User: What is the target?

Reply: It is an immunity protein 40 domain-containing protein from Bacteroidales, possibly just one domain of it. The site spans several strands, nearby loops and part of a helix.

User: Here is the target sequence: MSDIEKIKIFYQDKGRDLKKIKGYSEDDVINRALDKREALEALELFYNLEIPVLGGDVFYVKDNDEIDWTNDNWYIDQLENETDVQFLKRSIEESRNYVNSYNNPFLNNSLFLFDIIYRKL

And here is the starting binder, an 89-residue minibinder: MDERTKKILEEGIEKAKEIIKEEYGDYDGEFDIKRVNVSDAFSDSSDIIYIRVQLVPKNDPNVIFYVRIFKNLDTGKMTVVANKQEKKN

Backbone model:
């Protein structure tokens, strides 16, 4: 089973569709955003597949169950002297730390969702 | 970096500057490029790339613009979301 197929299977029953979010095209964007538990599972999957994470975007679920941007995000760039193996490990660890520690005091008690951006090539 | 990737990143940077000018008219000058990267969006049904651009206006270095671009490679259509952030500290 290819890495792409493993990722597709993981996402089939996890997360929420971002297609109806303001600023996303209904027809052109198919990204799914994961709650904290699901995001940590995805990071473990990416690590096991040796796929570095480039960062992500944070969304929240509004009182009416609509999903909207928090406008919070994180990103991880490979450092000049960093090997691919070092970058993989750091990208996953920093992403895990971000997801675990994420807080937004203006959206207290909201359910937060993480759209993880990974490197395929 | 190959030429295709360079072209995609340059296109994203120029699109980001355009959108910032349109939505945040006070920032129509020069920017430093803090970050730019490209990744594939994943789906059976479409071939979408995701370009993330962070620009810092030279005349206001405490501001970071974060521009998210989704480009459909089948149609050429771009969906663009921009936001303005102020540095903490």
């Amino acid at each position: 089973m290819s890495d792409i197929e493993k990722i597709k299977i993981f996402y089939q029953d996890k997360g929420r569709d971002l297609k109806k979010i303001k600023g996303y095209s209904e027809d052109d964007v198919i990204n799914r955003a994961l709650d904290k538990r699901e995001a940590l599972e995805a990071l473990e999957l990416f690590y096991n597949l040796e796929i570095p994470v480039l960062g992500g975007d944070v969304f929240y679920v509004k009182d009416n169950d609509e999903i909207d941007w928090t406008n919070d995000n994180w990103y991880i760039d490979q450092l000049e002297n960093e090997t691919d193996v070092q970058f993989l490990k750091r990208s996953i660890e920093e992403s895990r730390n971000y997801v675990n520690s994420y807080n937004n005091p203006f959206l207290n008690n909201s359910l937060f969702l993480f759209d993880i951006i990974y490197r395929k090539l | 970096m190959d030429e295709r990737t360079k072209k995609i990143l340059e296109e994203g940077i120029e699109k980001a500057k355009e959108i910032i000018k349109e939505e945040y008219g006070d920032y129509d000058g020069e920017f430093d490029i803090k970050r730019v990267n490209v990744s594939d969006a994943f789906s059976d049904s479409s071939d979408i790339i995701y370009i993330r651009v962070q620009l810092v206006p030279k005349n206001d270095p405490n501001v970071i613009f974060y521009v998210r671009i989704f480009k459909n490679l089948d149609t050429g259509k771009m969906t663009v979301v921009a936001n303005k952030q102020e540095k903490k500290n």

How are swaps in the binder judged?

Reply: Each variant is built on the incumbent, the best design so far, and compared with it. The structures, and every verdict on whether binding rises, falls or holds, are computed rather than measured.

User: Is the N37Q, D44E, K84M variant a stronger binder?

Reply: Yes, it is predicted to be stronger, and it becomes the incumbent. On binder strand 2, N37 only grazes target L54 and D77. The longer Q37 hydrogen-bonds to D77 and the backbone of L54 and I76, and rests against L54 and Y75. Binder E44 gives up a salt bridge to target K8, while M84 just brushes target N71. Glutamine's reach is a plausible explanation, though no swap is isolated.

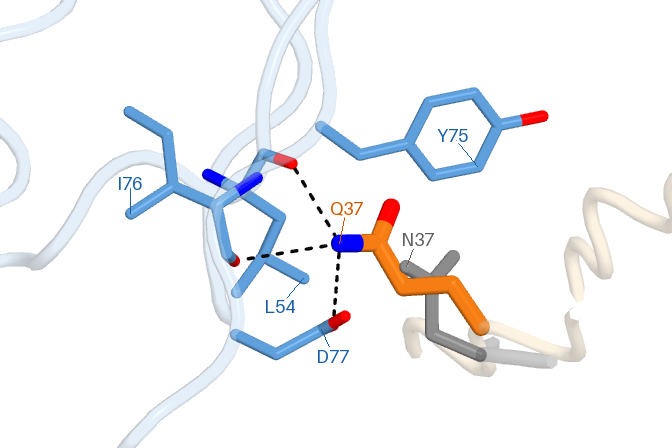
N37Q beside target L54, Y75, I76 and D77, with the old side chain gray, the new one orange and target residues blue. In every panel, a dashed line is a polar contact in that particular model; only those that persist from model to model count as bonds in the text.

User: What does D47N with R52K do to binding?

Reply: It sharply weakens predicted binding, leaving no reliable pose. On the incumbent's strand 3, D47 pairs with target K120, while R52 pairs with target D57 and hydrogen-bonds to the backbone of L54, G56 and W74. Asparagine removes a charge, and lysine lacks arginine's broad fan of hydrogen-bond donors. Either loss could matter.

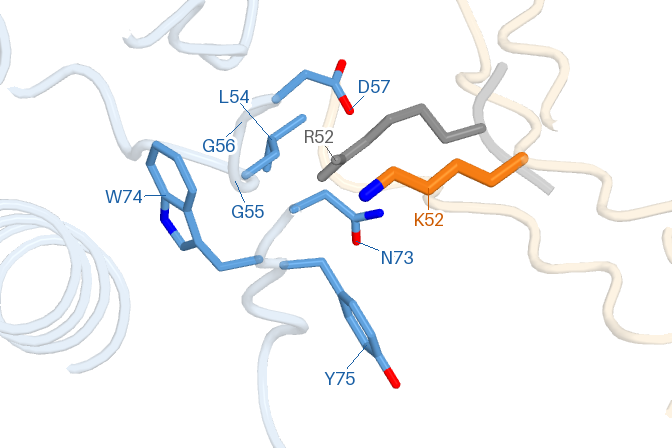
R52K near target L54, G56, D57 and W74.

User: Where does F42L, R52S, R68V land relative to the incumbent?

Reply: Far below it, with no dependable predicted complex. Binder F42 lies against target I4, K8 and Y118, and binder R52 and R68 both form salt bridges with target D57. The swaps shrink a hydrophobic contact and remove both positive partners of that aspartate, so blame cannot be divided.

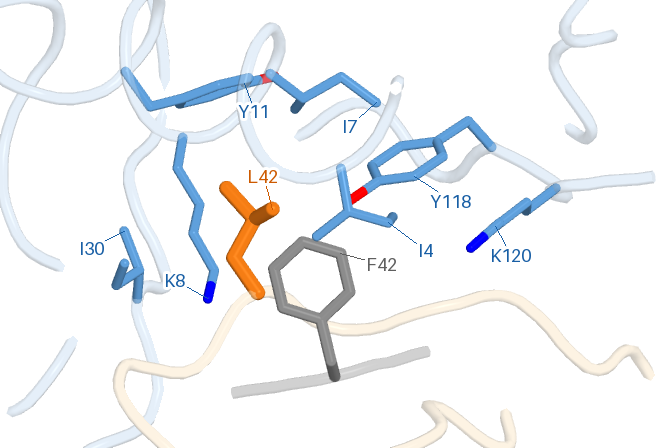
F42L near target I4, K8 and Y118.

User: Does Q37Y, D40I, F42Y make a stronger binder?

Reply: No, it is predicted to be much weaker, and its placement is uncertain. All three sit on binder strand 2. Tyrosine may be too bulky for Q37's backbone hydrogen bonds, I40 replaces an acid touching target K120, and Y42 adds a hydroxyl near hydrophobic target I4.

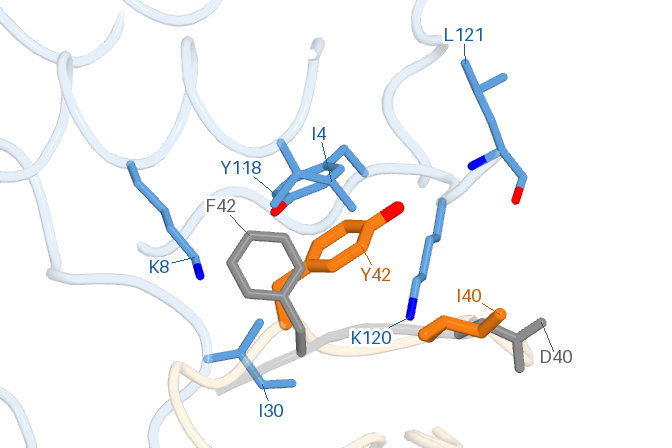
F42Y and D40I near target I4, Y118 and K120, with the variant laid onto the earlier pose.

User: What do A41L and R68K do to binding?

Reply: They weaken it in the prediction. Binder position 41 stays marginal, grazing target V29 instead of K120. On binder strand 4, K68 keeps arginine's contacts with target D57 and W69 and adds a salt bridge to D115. These contacts don't explain the drop.

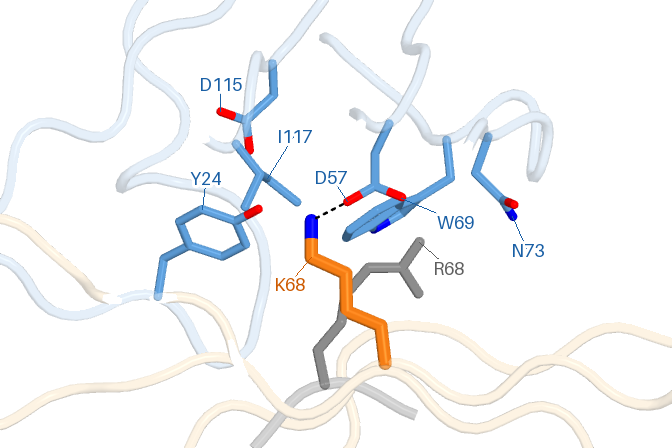
R68K near target D57, W69 and D115.

User: Where does A41K with F70M land?

Reply: Below the incumbent, in a shifted predicted pose. Binder K41 hardly reaches target D28, and position 70 on strand 4 trades a ring against target Y24 for a methionine against S25. Despite some new bonds elsewhere, binder F42 leaves target I4 and binder D47 leaves target K120. Losing the aromatic contact may contribute.

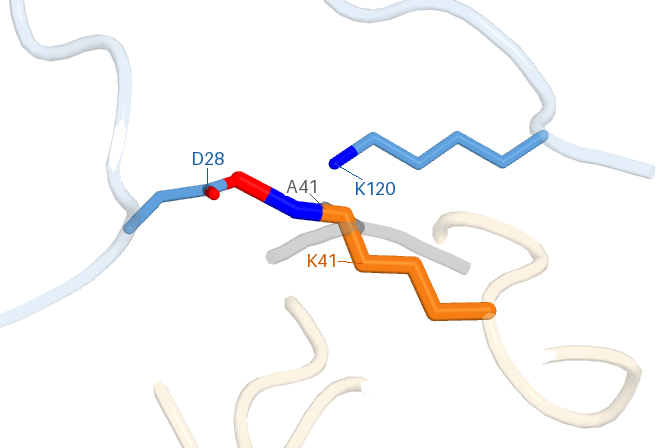
A41K near target D28 and K120, with the old binder laid onto the new pose.

User: Is Q37D alone a stronger binder?

Reply: No, it is computed to be far weaker, with no trustworthy pose. Binder Q37 can donate hydrogen bonds to the target backbone and to D77. Aspartate is shorter, lacks that donor and brings negative charge toward target D77, which probably explains the fall.

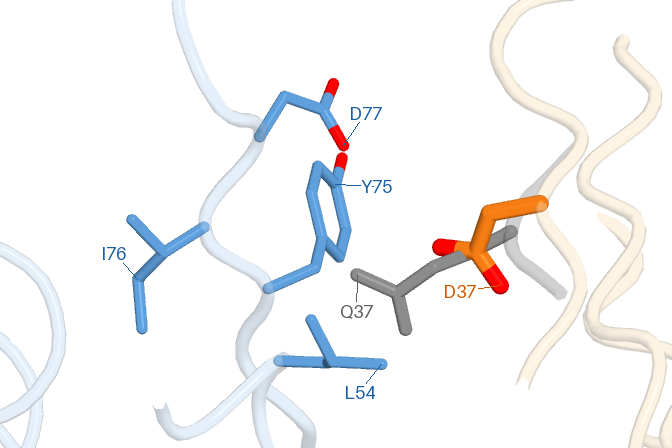
Q37D near target L54, Y75, I76 and D77.

User: What does D47G do to binding?

Reply: It lowers predicted binding. The binder loses its salt bridge from position 47 to target K120, although binder E44 picks up that lysine. Binder F42 also slips off target I4. Glycine may loosen strand 3 as well as removing a charge.

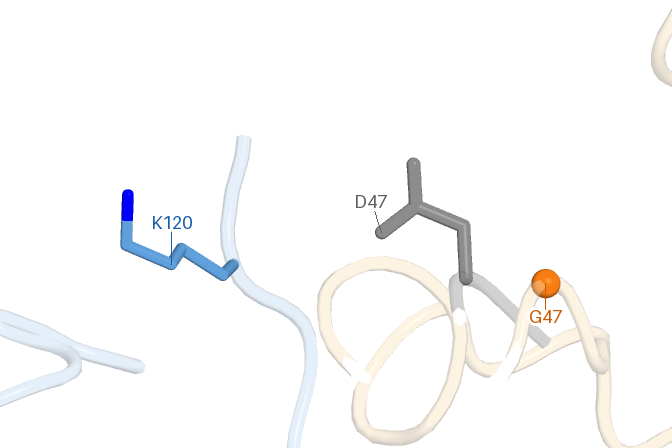
D47G near target K120.

User: Where does A41W with F70I land?

Reply: Far below the incumbent, without a credible modelled pose. Tryptophan adds great bulk where binder A41 only skims target K120, and isoleucine removes the ring lying against target Y24. Crowding or lost aromatic contact could be responsible.

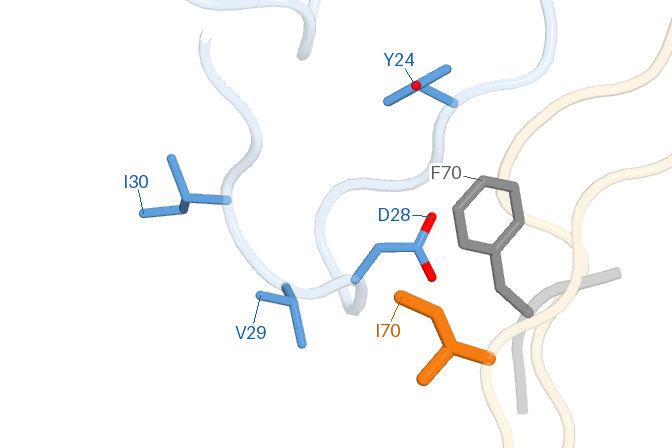
F70I near target Y24 and V29.

User: Is the D40M, Y50F variant a stronger binder?

Reply: Yes, it is predicted to be stronger, and it takes over as incumbent. Where binder D40 touches only target K120, M40 nestles among I4, Y118, K120 and L121. Nearby, binder V38 and S39 gain hydrogen bonds to the target backbone at K120 and Y118. Binder F50 stays against target I117 but loses tyrosine's bond to D57, and binder D47 trades target K120 for K8. A flexible hydrophobic side chain seems to suit the patch around position 40, but the two swaps share the credit.

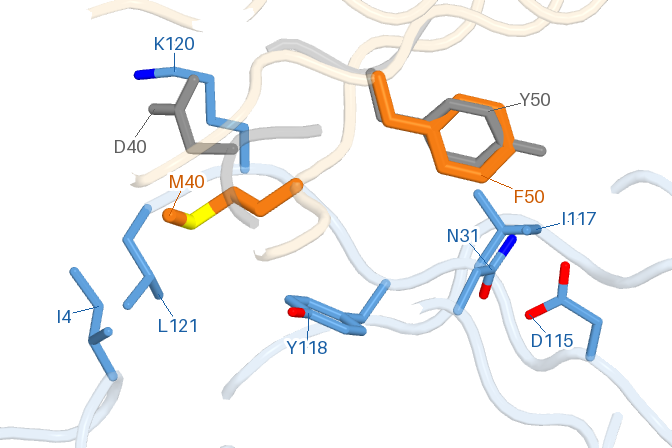
D40M and Y50F near target I4, I117, Y118, K120 and L121, with the old binder laid onto the new pose.

User: What do Q37A, E44L and F70L do to binding?

Reply: They greatly weaken predicted binding, and no clear pose emerges. Alanine cannot make binder Q37's side-chain hydrogen bonds, and leucine replaces the ring against target Y24 and V29. Binder E44, in a loop, has only fleeting contacts, so the other two swaps are likelier causes.

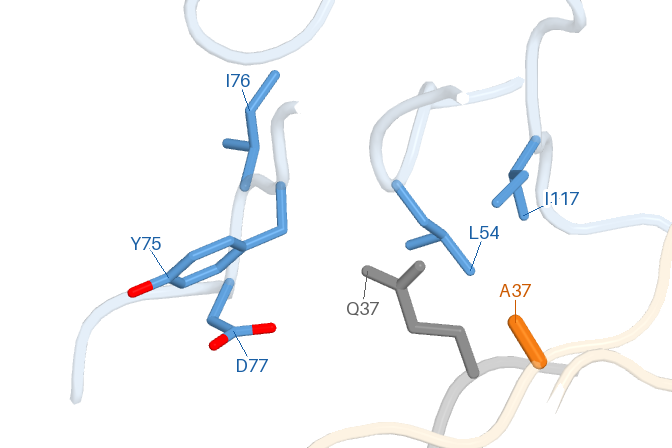
Q37A near target L54, Y75, I76 and D77.

User: Where does R35K, D47P, Q54W land?

Reply: Far below the incumbent, and the predicted pose moves. Binder K35 keeps arginine's contacts with target Y75 and D77, and W54 stays against Y75 while adding a hydrogen bond to N73. But P47 loses the salt bridge to target K8, and binder V38 loses its backbone bond to target K120. Proline may distort strand 3, or tryptophan may displace the binder.

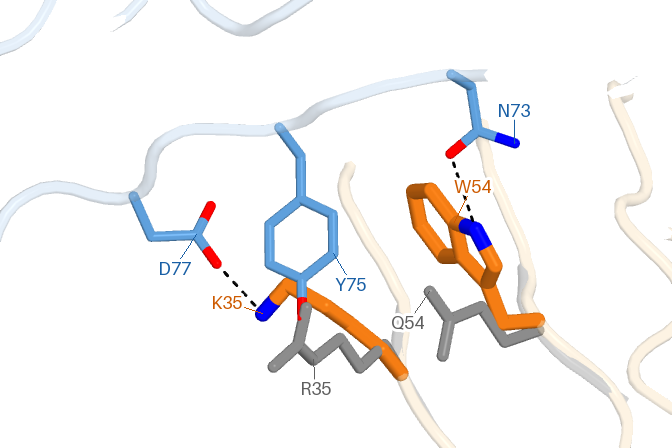
R35K and Q54W near target N73, Y75 and D77, with the old binder laid onto the new pose.

User: Is E86K a stronger binder?

Reply: No, it is expected to bind about as well, so the incumbent stays. Neither residue at this spot on binder strand 5 makes lasting contact with the target, which fits the charge reversal having little effect.

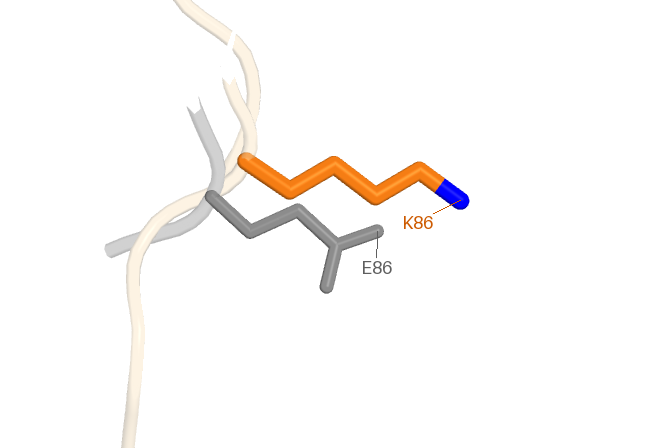
E86K, with no target residue close enough to draw.

User: What does N59D do to binding?

Reply: It strengthens predicted binding, and this variant becomes the incumbent. Binder position 59 is in a loop and stays clear of the target before and after. Elsewhere, binder R68 gains a hydrogen bond to target N31, and binder F70 settles against that same residue. Any effect is presumably indirect, and the contacts don't show how it arises.

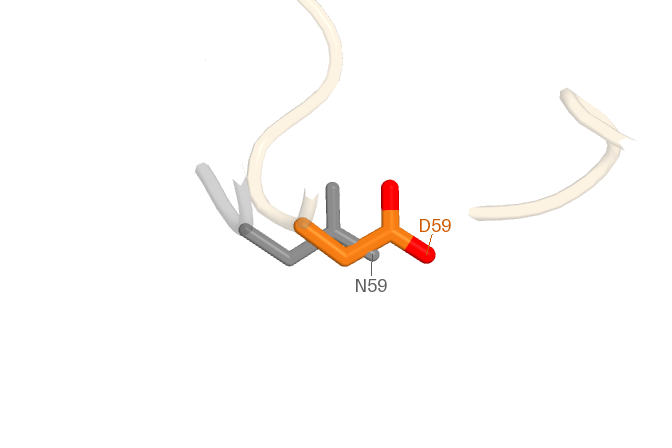
N59D, with no target residue close enough to draw.

User: Where does Y66M with R68Y land?

Reply: Far below the incumbent, with a shifted modelled pose. Binder R68 forms salt bridges with target D57 and D115, hydrogen-bonds to Y24 and N31, and lies against F59 and W69. Tyrosine still reaches D57 and W69 but loses the rest. Binder position 66 moves from target N73 to Y75, and strand 2 loses backbone bonds. A neutral ring probably suits this acidic spot poorly.

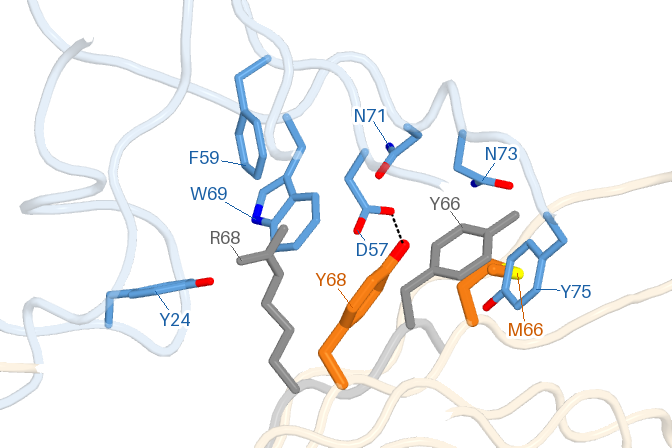
R68Y and Y66M near target D57, W69, N73 and Y75.

User: Is I49L, Y66M, R68Y a stronger binder?

Reply: No, it is predicted to be much weaker, with no reliable pose. Binder I49 on strand 3 touches target K120. Changing it to leucine does not rescue the other two swaps, and its own effect is unknown.

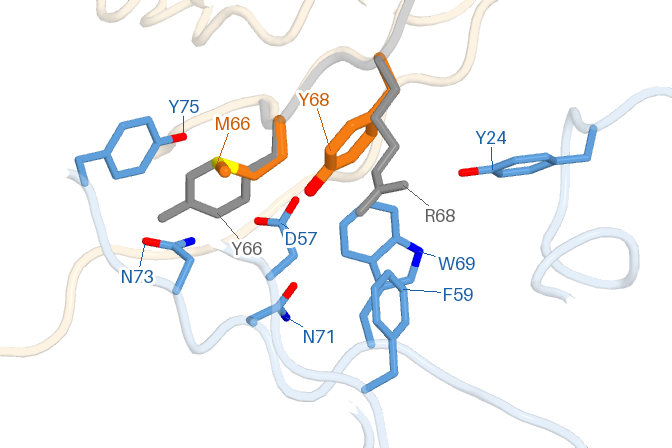
R68Y and Y66M near target D57, W69 and N73, with the variant laid onto the earlier pose.

User: What does D47E with R52H do to binding?

Reply: It weakens predicted binding greatly. Binder E47 keeps its charge but loses the salt bridge to target K8. Binder H52 retains only the contact with target I117, giving up D57, Y75 and the backbone bonds to G56 and W74. Histidine, shorter and mostly neutral, seems unable to stand in for arginine, though E47 may contribute.

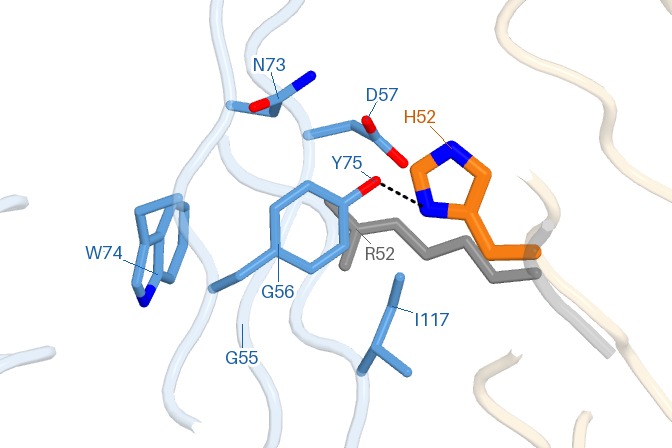
R52H near target G56, D57, W74, Y75 and I117.

User: Where does E22K with R68Y land?

Reply: Far below the incumbent, with no convincing predicted complex. Binder E22, on helix 1, has no lasting target contact, whereas R68 holds target D57 and D115. Every variant carrying R68Y falls heavily, which points to that swap, although it never appears alone.

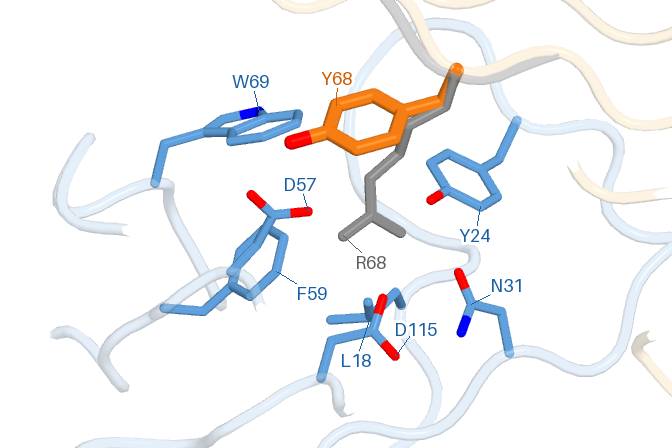
R68Y near target Y24, N31, D57, W69 and D115, with the variant laid onto the earlier pose.

User: Which design is best overall?

Reply: The one carrying N37Q, D40M, D44E, Y50F, N59D and K84M. It is predicted to bind far better than the start, and its modelled interface is a confident one.

Its sequence is: MDERTKKILEEGIEKAKEIIKEEYGDYDGEFDIKRVQVSMAFSESSDIIFIRVQLVPKDDPNVIFYVRIFKNLDTGKMTVVANMQEKKN

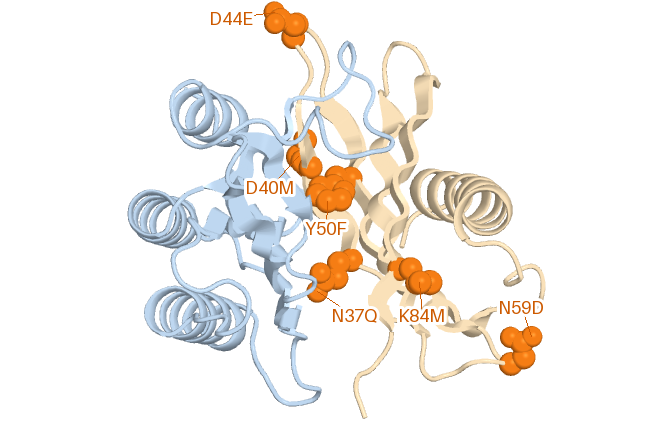
The whole final complex, with the target pale blue, the binder pale orange and side chains that differ from the start as orange spheres.

User: What does this target want from a binder?

Reply: The predictions favor arginines at binder positions 52 and 68, around target D57 and D115, supplying both positive charge and hydrogen bonds. Every variant replacing either does worse, even with lysine, though always alongside other swaps. They also favor glutamine at binder 37, reaching the backbone of target L54, and an aspartate at binder 47 for a target lysine, K8 in the final model.

Hydrophobic contacts surround these polar ones. The favored design has methionine at binder 40 among target I4, Y118 and L121, and phenylalanines at binder 42, 50 and 70 against target I7, I117 and Y24 respectively. Binder strand 2 also bonds to the target backbone at Y118 and K120. Away from the interface, aspartate at binder 59 is favored for unclear reasons.

The clearest things to avoid, from single swaps, are aspartate at binder 37 and glycine at 47. Less certainly, the predictions disfavor tyrosine at binder 68, larger residues at 41, and replacing the phenylalanine at 42 or 70.